The target is the regulatory protein RecX from Mogibacterium: MSKKRGVGDEAMRYLSHRMRTEQEMRQHLKEKEYEDSEIEGAIDDLKAHHYIDDYEYALAFYRNSFEKLRGGMRAKRELEQKGVDALTAENALEDYKYEAGVDELANARRIAIESIYGFEATRGYENSVEAVLQSASDSEEAEYLDERKIASMARKLENRGYTSGVIYKIISEMRSWKIKA

The starting design is a minibinder of 73 residues: GMSRRETMLERQFEAFLIYNAEELREIAREFDLSDEEVRAVLREIGEIWIKLSAEGKELPPEELKAALRRAFG

Predicted starting complex, target first:
């Protein structure tokens, strides 16, 4: 009865709105009721011409995630939920961290500093983590952090996707931190 | 590997341009944009599109049109 657009035209329309994983594209074309052979042909063509690429998708996704100070574990889990296979997601994570110089420990430490001492503590000319910690320790009125604050930070870092190794290091460092009561 | 990531996003932005071409041409005519102005606008749109796309977000056509009209109206 009515003609629907060719599978390639529909795929390009779907991509015109944002990047898509191979699985997202396959799911979309299935929902639009294209034949399986048409879908596989379209996927192969899109990959051959670089319109979709799950590795490149993962790199863009990790860039966004690390710019928001998320840990790699959460980002990898989210990519897998979007249909990126585990090996591709892991390879992209390793490659992105190496190329961009990601330091997850430094990122987690920044989150903890901002949580305890405020967002503005690391801005201005005294914006290094070491300078903030030294200034806080120099106060005679400073007290060690409440263990409940340290436990709360561990949960926050876990929710952001940091590894147990990173979390352990941060909470160990926090036991030496001081803040005015 | 890493050196080819621009290829995918550039190819996908071409799709955005194709499916919005008539709207973009109409805006260019409405505000009498020079070729240089058109190229500058498309570069800026491309940067926004890539950023939103990496966040899993779309660039809504209505917001695009409104922003362009504010910039040139």
């Amino acid at each position: 009865m009515s003609k629907k657009r060719g599978v390639g035209d529909e795929a390009m329309r779907y991509l015109s709105h944002r990047m898509r994983t191979e699985q997202e594209m396959r799911q979309h074309l299935k929902e639009k009721e294209y034949e399986d052979s048409e879908i596989e042909g379209a996927i192969d063509d899109l990959k051959a011409h670089h319109y979709i690429d799950d590795y490149e998708y993962a790199l863009a996704f990790y860039r966004n995630s690390f710019e928001k100070l998320r840990g790699g574990m959460r980002a990898k889990r989210e990519l897998e939920q979007k249909g990126v296979d585990a090996l591709t997601a892991e390879n992209a994570l390793e490659d992105y961290k190496y190329e961009a110089g990601v330091d997850e420990l430094a990122n987690a430490r920044r989150i903890a500093i901002e949580s305890i001492y405020g967002f503005e503590a690391t801005r201005g000319y005294e914006n290094s983590v070491e300078a903030v910690l030294q200034s806080a320790s120099d106060s005679e009125e400073a007290e060690y952090l409440d263990e409940r604050k340290i436990a709360s930070m561990a949960r926050k870092l876990e929710n952001r996707g940091y590894t147990s190794g990173v979390i352990y290091k941060i909470i160990s460092e926090m036991r030496s931190w001081k803040i005015k009561a | 590997g890493m050196s080819r990531r621009e290829t995918m996003l550039e190819r996908q932005f071409e799709a955005f341009l194709i499916y919005n071409a008539e709207e973009l041409r109409e805006i260019a005519r409405e505000f009498d944009l020079s070729d240089e102005e058109v190229r500058a606008v498309l570069r800026e749109i491309g940067e926004i599109w890539i950023k939103l796309s990496a966040e899993g977000k779309e660039l809504p056509p209505e917001e695009l049109k409104a922003a362009l009209r504010r910039a040139f109206g």

The site is largely helical. Target M12, L15 and S16 lead into a loop bearing R18, M19 and R20, and beside these lie the rings of H50 and Y51 and the acidic side chains of D53 and E56. The binder lays its first helix across this surface, while its second helix and the following loop meet the region around target R18. All structures and binding effects described here come from computational prediction, and none is measured.

The first candidate, M8→Y + A54→L, is predicted to be beneficial. In the binder's first helix, M8 lies against target M19, I52, D53 and E56, and the tyrosine occupies much the same place, exchanging I52 for Y57. In the second helix, A54 only grazes the target, whereas leucine settles among target M19, Y57, A60, F61 and N64. Filling this largely nonpolar patch is a plausible gain, although the two changes cannot be judged separately here. Binder R4 and R5 also acquire salt bridges, while R11 and W49 each give up hydrogen bonding. The candidate becomes the parent sequence, the best design so far, on which further changes are made and against which they are compared.

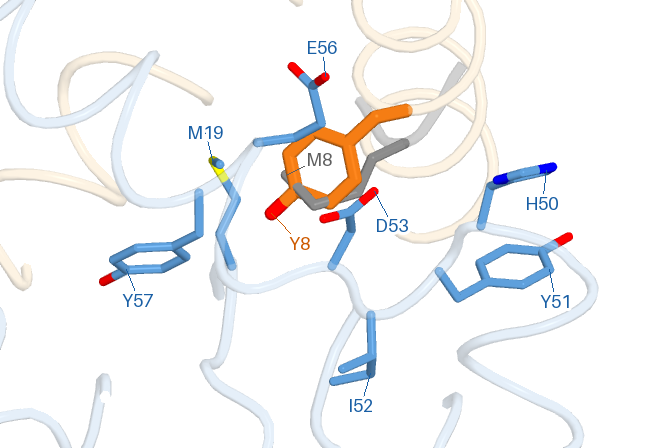
Binder M8→Y is shown with the old side chain in gray, the new one in orange, and target residues including M19, D53, E56 and Y57 in blue. Dashes in these pictures mark polar contacts in a single prediction; the description keeps to bonds found in a majority of the models.

R4→Q + E14→K is predicted to be deleterious. Binder R4, near the start of the first helix, forms salt bridges with target D53 and E56 and rests against Y55, but the shorter, uncharged glutamine scarcely reaches E56. Farther along, binder E14 accepts a hydrogen bond from target Y51, which lysine does not preserve. Binder R5 loses its bridge to E56 as well. Weaker charge pairing and the missing hydrogen bond may both contribute, and the parent sequence stands.

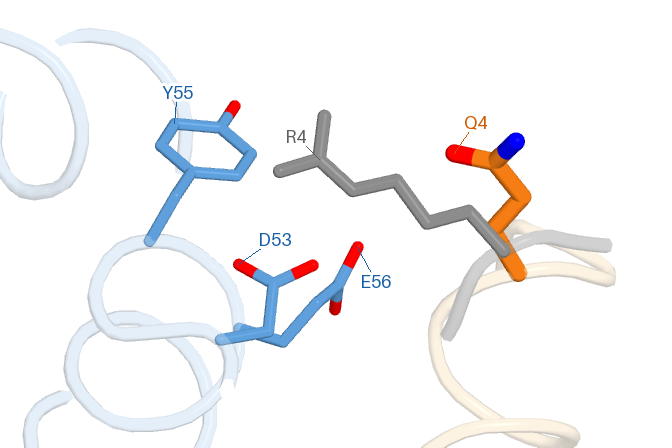
Binder R4→Q is shown beside target D53, Y55 and E56.

For R11→S + E55→D, the predicted effect is neutral. Serine in the first helix reproduces the contacts of binder R11, hydrogen bonding to the backbone of target H49 and lying against H50 and Y51. Aspartate in the second helix retains the salt bridge of binder E55 with target K68 and adds a hydrogen bond to N64. Binder Q12 and E58 gain hydrogen bonds too, without any net advantage, and the candidate is set aside.

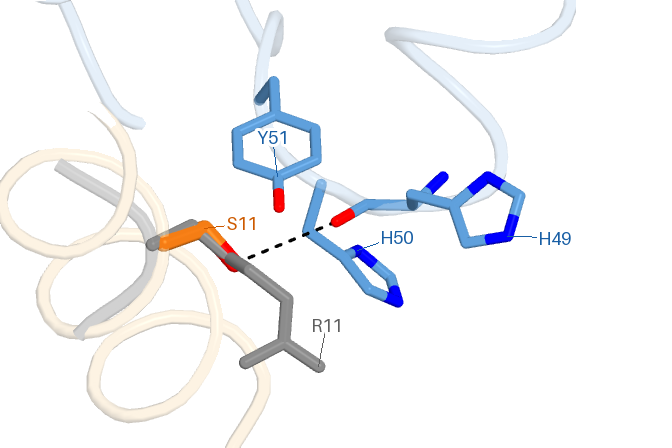
Binder R11→S is shown with target H49, H50 and Y51.

Taken alone, E55→D is also predicted to be neutral. The shorter acid again pairs with target K68 and hydrogen bonds to N64. A surface hydrogen bond often just replaces one made to water, which may be why the addition counts for little. The result also implies that serine at binder position 11 has little effect in the preceding candidate. The parent sequence is unchanged.

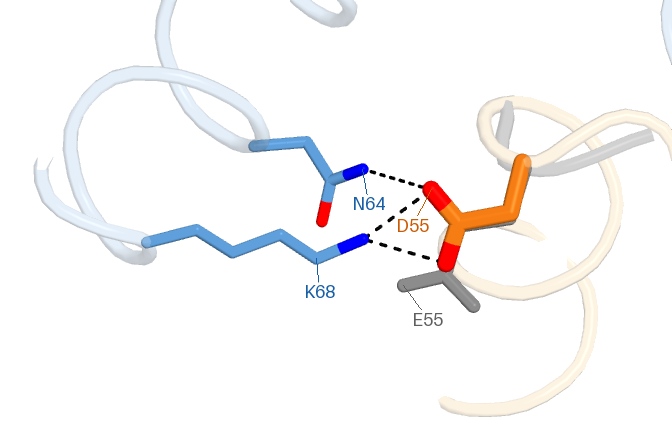
Binder E55→D is shown next to target N64 and K68.

Y8→K + S53→D is predicted to be strongly deleterious. In the parent sequence, binder Y8 covers target M19, D53, E56 and Y57, while binder S53 fits against target R18 and M19 and hydrogen bonds to the M19 backbone. The candidate cannot be placed reliably on the target, so its contacts are unknown. Removing the ring and pressing a charge against the target's backbone could each disturb the fit around M19. Neither change is kept.

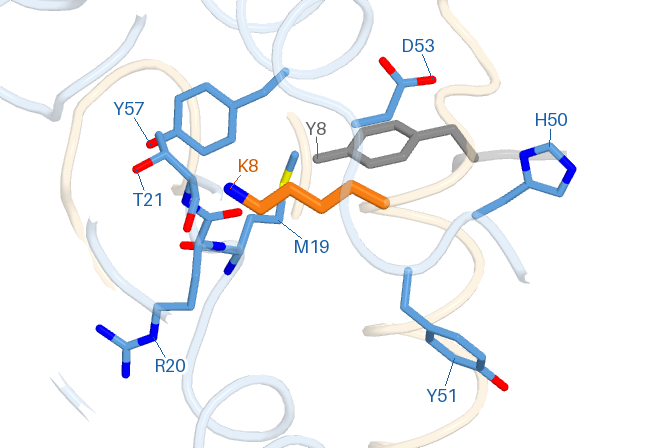
Binder Y8→K is laid onto the parent sequence's pose, among target residues including M19, Y51, D53 and Y57.

The prediction for Y8→R + Y19→F is deleterious. Arginine forms a salt bridge with target D53 and a hydrogen bond with H50, but gives up the tyrosine's contact with M19 and Y57. At the same time binder R4 loses its bridges to D53 and E56, as though the two arginines compete for one acidic patch. Phenylalanine, at the far end of the first helix, touches target M12, R13 and S16, where binder Y19 touches only S16. The new contacts apparently do not repay the losses, and the parent sequence is retained.

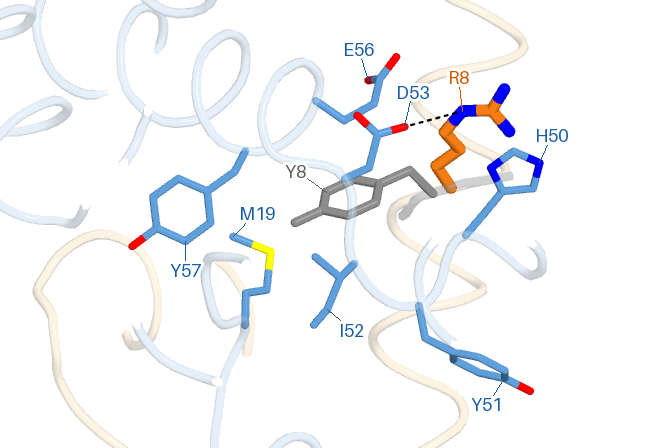
Binder Y8→R is shown with target residues including M19, H50, D53, E56 and Y57.

E55→D + A67→R is predicted to be beneficial. Binder D55 behaves as before, keeping the salt bridge to target K68 and adding the hydrogen bond to N64. Position 67, in the binder's third helix, has no persistent contact with the target as either alanine or arginine. Since E55→D alone is neutral, the gain seems to require R67, by itself or together with D55, but the contacts do not reveal why. Both changes enter the parent sequence.

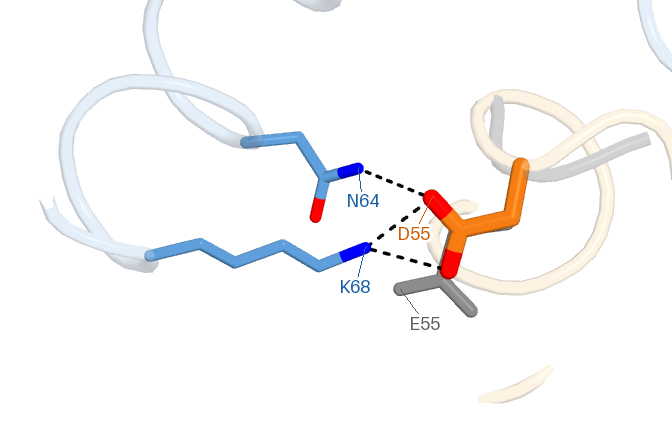
The binder's E55→D change in this pair is shown with target N64 and K68.

The single change N20→V is predicted to be beneficial and is carried forward. Neither asparagine nor valine at this first-helix position steadily engages the target. The differences appear elsewhere: binder I18 now rests on target M12 and S16, and binder W49 regains a hydrogen bond to the S16 backbone. The effect is therefore probably indirect, perhaps through a small adjustment in how the binder's helices sit together.

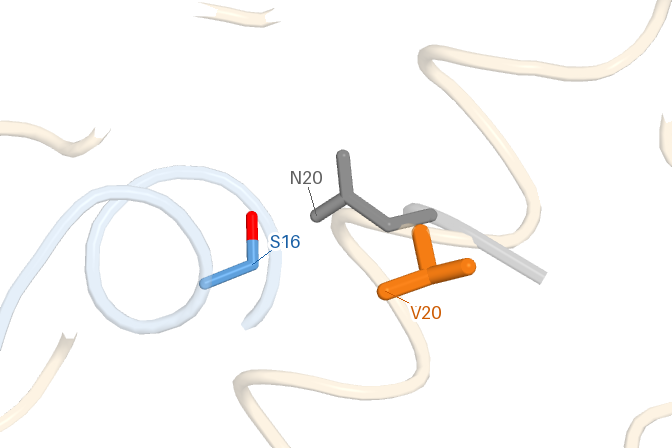
Binder N20→V is shown with target S16.

With R5→K + A15→H, the predicted effect is strongly deleterious. Binder R5 bridges to target E56 and E99. Lysine carries the same charge and stays against E56, with a backbone hydrogen bond, yet it loses the salt bridges and lies near the positive target R63. In the middle of the first helix, the small binder A15 touches target L15, whereas histidine spreads over M12, L15, S16 and Y51 and hydrogen bonds to the M12 backbone. Its bulk may displace its neighbours, since binder E14 lets go of target Y51 and binder I18 of target M12 and S16. The candidate is discarded.

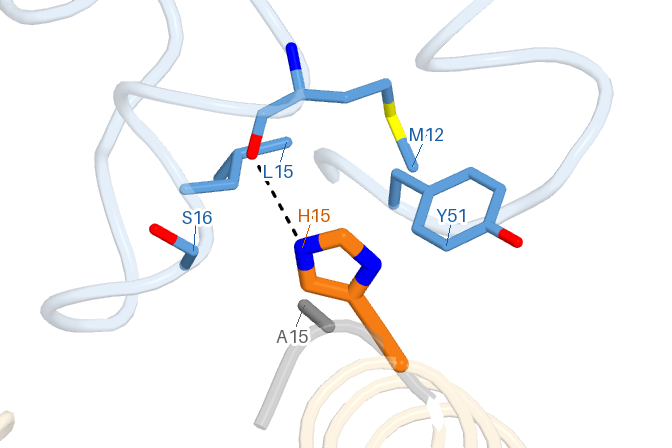
Binder A15→H is shown among target M12, L15, S16 and Y51.

Y8→M + I50→R is predicted to be deleterious. The restored methionine keeps contact with target D53, E56 and Y57 and adds I52, but leaves M19, and binder R4 again loses its salt bridges. In the second helix, arginine lies against target M19 as binder I50 does, but brings a positive charge close to target R63. Either the missing ring or this repulsion could be responsible. New contacts from binder M2, T7 and L9 do not compensate, and the parent sequence stays.

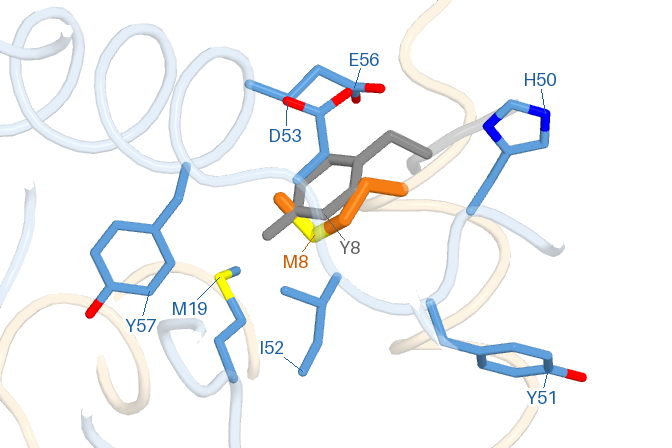
Binder Y8→M is shown with target residues including M19, I52, D53, E56 and Y57.

A strongly deleterious effect is predicted for Y8→K + I18→Y. Lysine forms a salt bridge with target E56 but abandons M19, D53 and Y57, while binder R4 loses its bridge to D53 and its close fit against Y55 and E56. Tyrosine at binder position 18 finds no lasting contact in place of the isoleucine's hold on target M12 and S16. The first helix thus appears to loosen toward both ends, and neither change is adopted.

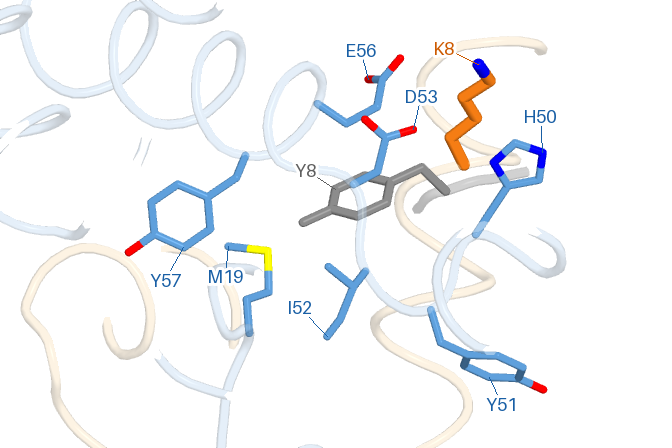
Binder Y8→K is shown with target residues including M19, D53, E56 and Y57.

R4→E + Y19→V is likewise predicted to be strongly deleterious. The charge reversal puts a carboxylate beside target D53 and E56, so repulsion is expected where arginine forms salt bridges. Binder Y19, which in the current parent sequence lies against target S16 and H17, gives way to a valine that only brushes S16. Binder L54 also loses touch with target Y57, and binder E58 loses its hydrogen bond to target H17. The charge conflict is the most evident explanation, though the smaller valine may share the cost. The parent sequence is kept.

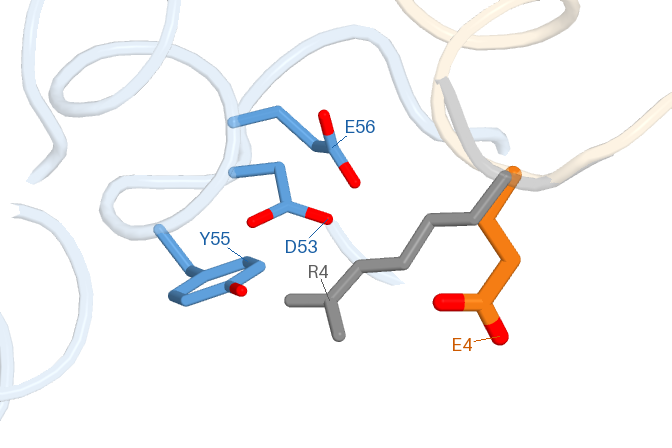
Binder R4→E is shown beside target D53, Y55 and E56.

The candidate R11→L + L54→F is predicted to be strongly deleterious. Leucine at binder position 11 remains against target H50 and Y51, but the hydrogen bond to the H49 backbone disappears. Phenylalanine meets the same target residues as binder L54, namely M19, Y57, A60, F61 and N64, while the adjacent binder D55 loses its hydrogen bond to N64. The rigid ring may be too large for this patch, although such modest contact differences explain the size of the loss poorly. Both changes are dropped.

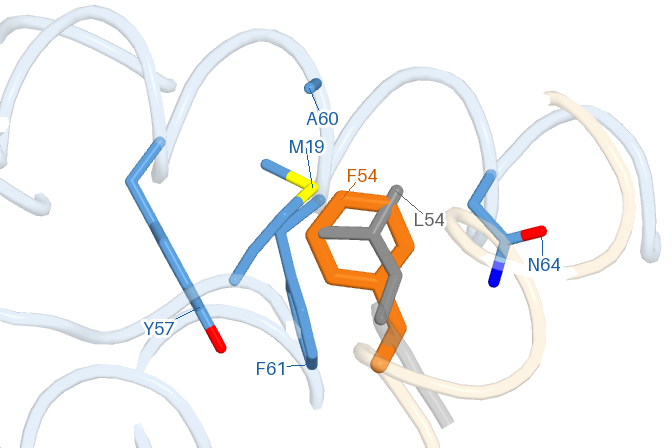
Binder L54→F is shown among target M19, Y57, A60, F61 and N64.

For R4→Y + S53→Q, the prediction is again strongly deleterious. Tyrosine rests on target H50, leaving behind the arginine's bridges to D53 and E56. Glutamine hydrogen bonds to the backbone of target H17 instead of M19, and stays against R18 alone. Nearby, binder W49 loses its bond to target S16 and its contact with M19, and binder E58 its bond to target H17. This suggests that the longer side chain disrupts a close fit along the target's loop, though its share of the loss is unknown. The parent sequence remains in place.

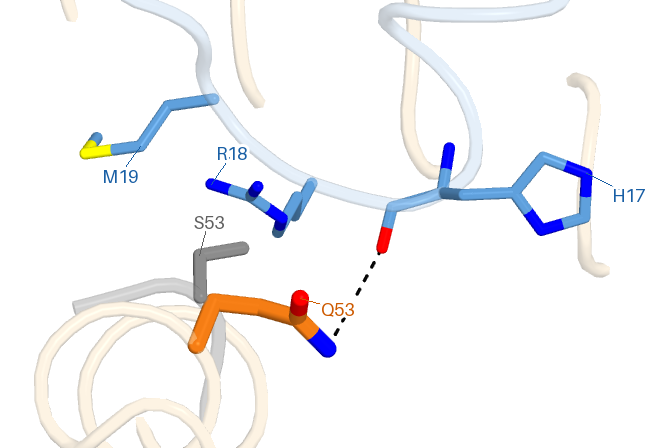
Binder S53→Q is shown with target H17, R18 and M19.

R11→H + K51→H is predicted to be deleterious. Histidine at binder position 11 preserves the hydrogen bond to the target H49 backbone and the contact with H50 and Y51. In the second helix, binder K51 merely skims target N64 and E67, and its replacement skims only N64. Binder E23 even gains a salt bridge with target R13, so the contacts do not account for the decline. The candidate is not carried forward.

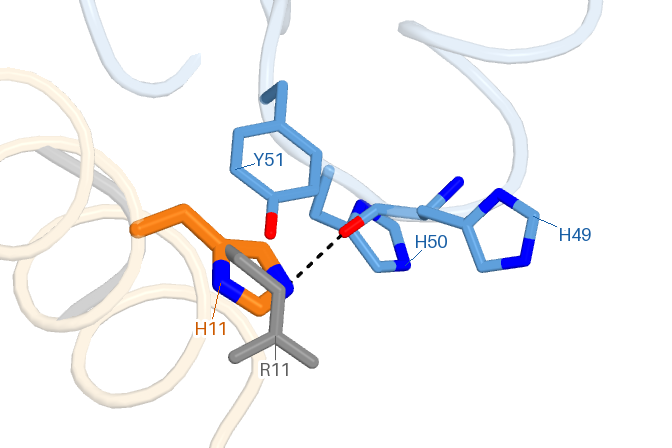
Binder R11→H is shown with target H49, H50 and Y51.

G56→D is predicted to be neutral. The glycine, in the loop after the binder's second helix, has only marginal contact with target R18 and K82. Aspartate forms salt bridges with them but also approaches the negative target E24. That repulsion, or the loss of glycine's backbone freedom, may offset the attraction, and the change is not kept.

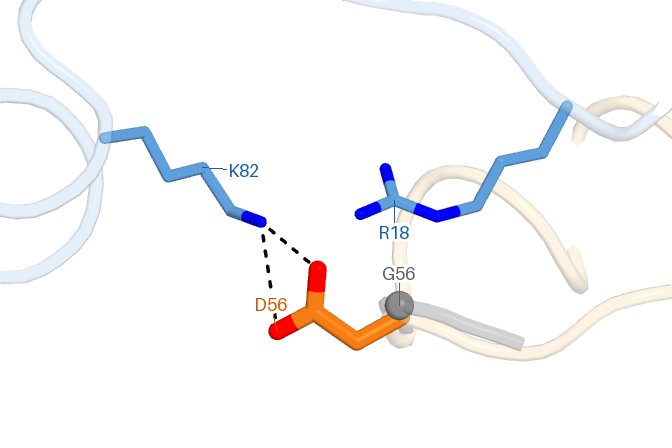
Binder G56→D is shown with target R18 and K82.

The best design overall carries M8→Y + N20→V + A54→L + E55→D + A67→R. Its interface is modelled with confidence, and it is predicted to be a large improvement on the starting design.

Its sequence is: GMSRRETYLERQFEAFLIYVAEELREIAREFDLSDEEVRAVLREIGEIWIKLSLDGKELPPEELKARLRRAFG

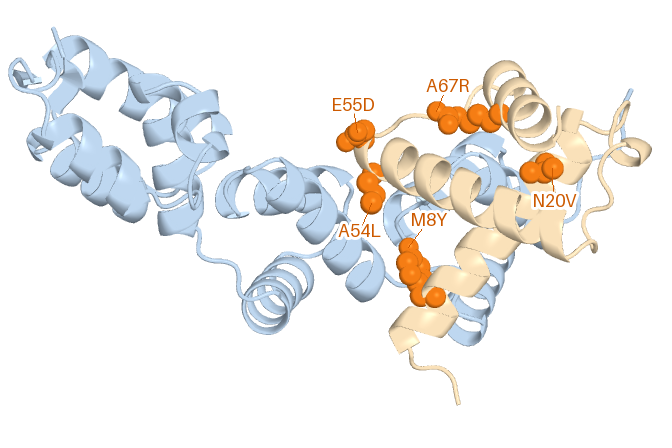
The whole final complex is shown with the target in pale blue, the binder in pale orange, and the side chains that differ from the start as orange spheres.

The predictions favor a binder that surrounds target M19 and Y57 with well-fitted side chains: tyrosine at binder position 8, leucine at 54 and isoleucine at 50, with W49 and a small serine at 53 hydrogen bonding to the target's backbone. Around this centre they favor complementary charges, with binder R4 and R5 facing target D53, E56 and E99, an acid at binder position 55 facing target K68, and binder E58 facing target R20. Along the binder's first helix, the preferred pattern is arginine or serine at 11, a hydrogen bond acceptor at 14, a small residue at 15, isoleucine at 18 and tyrosine at 19. Binder V20, and R67 in the company of D55, appear to help without steady contact.

The predictions disfavor candidates that remove the ring at binder position 8, replace the arginine at 4 or 5, enlarge the residue at 15, 53 or 54, or bring positive charge near target R63. These cautions rest on paired changes, so each is less certain for an individual position. Additional hydrogen bonds and salt bridges at the edge of the site bring no predicted gain by themselves.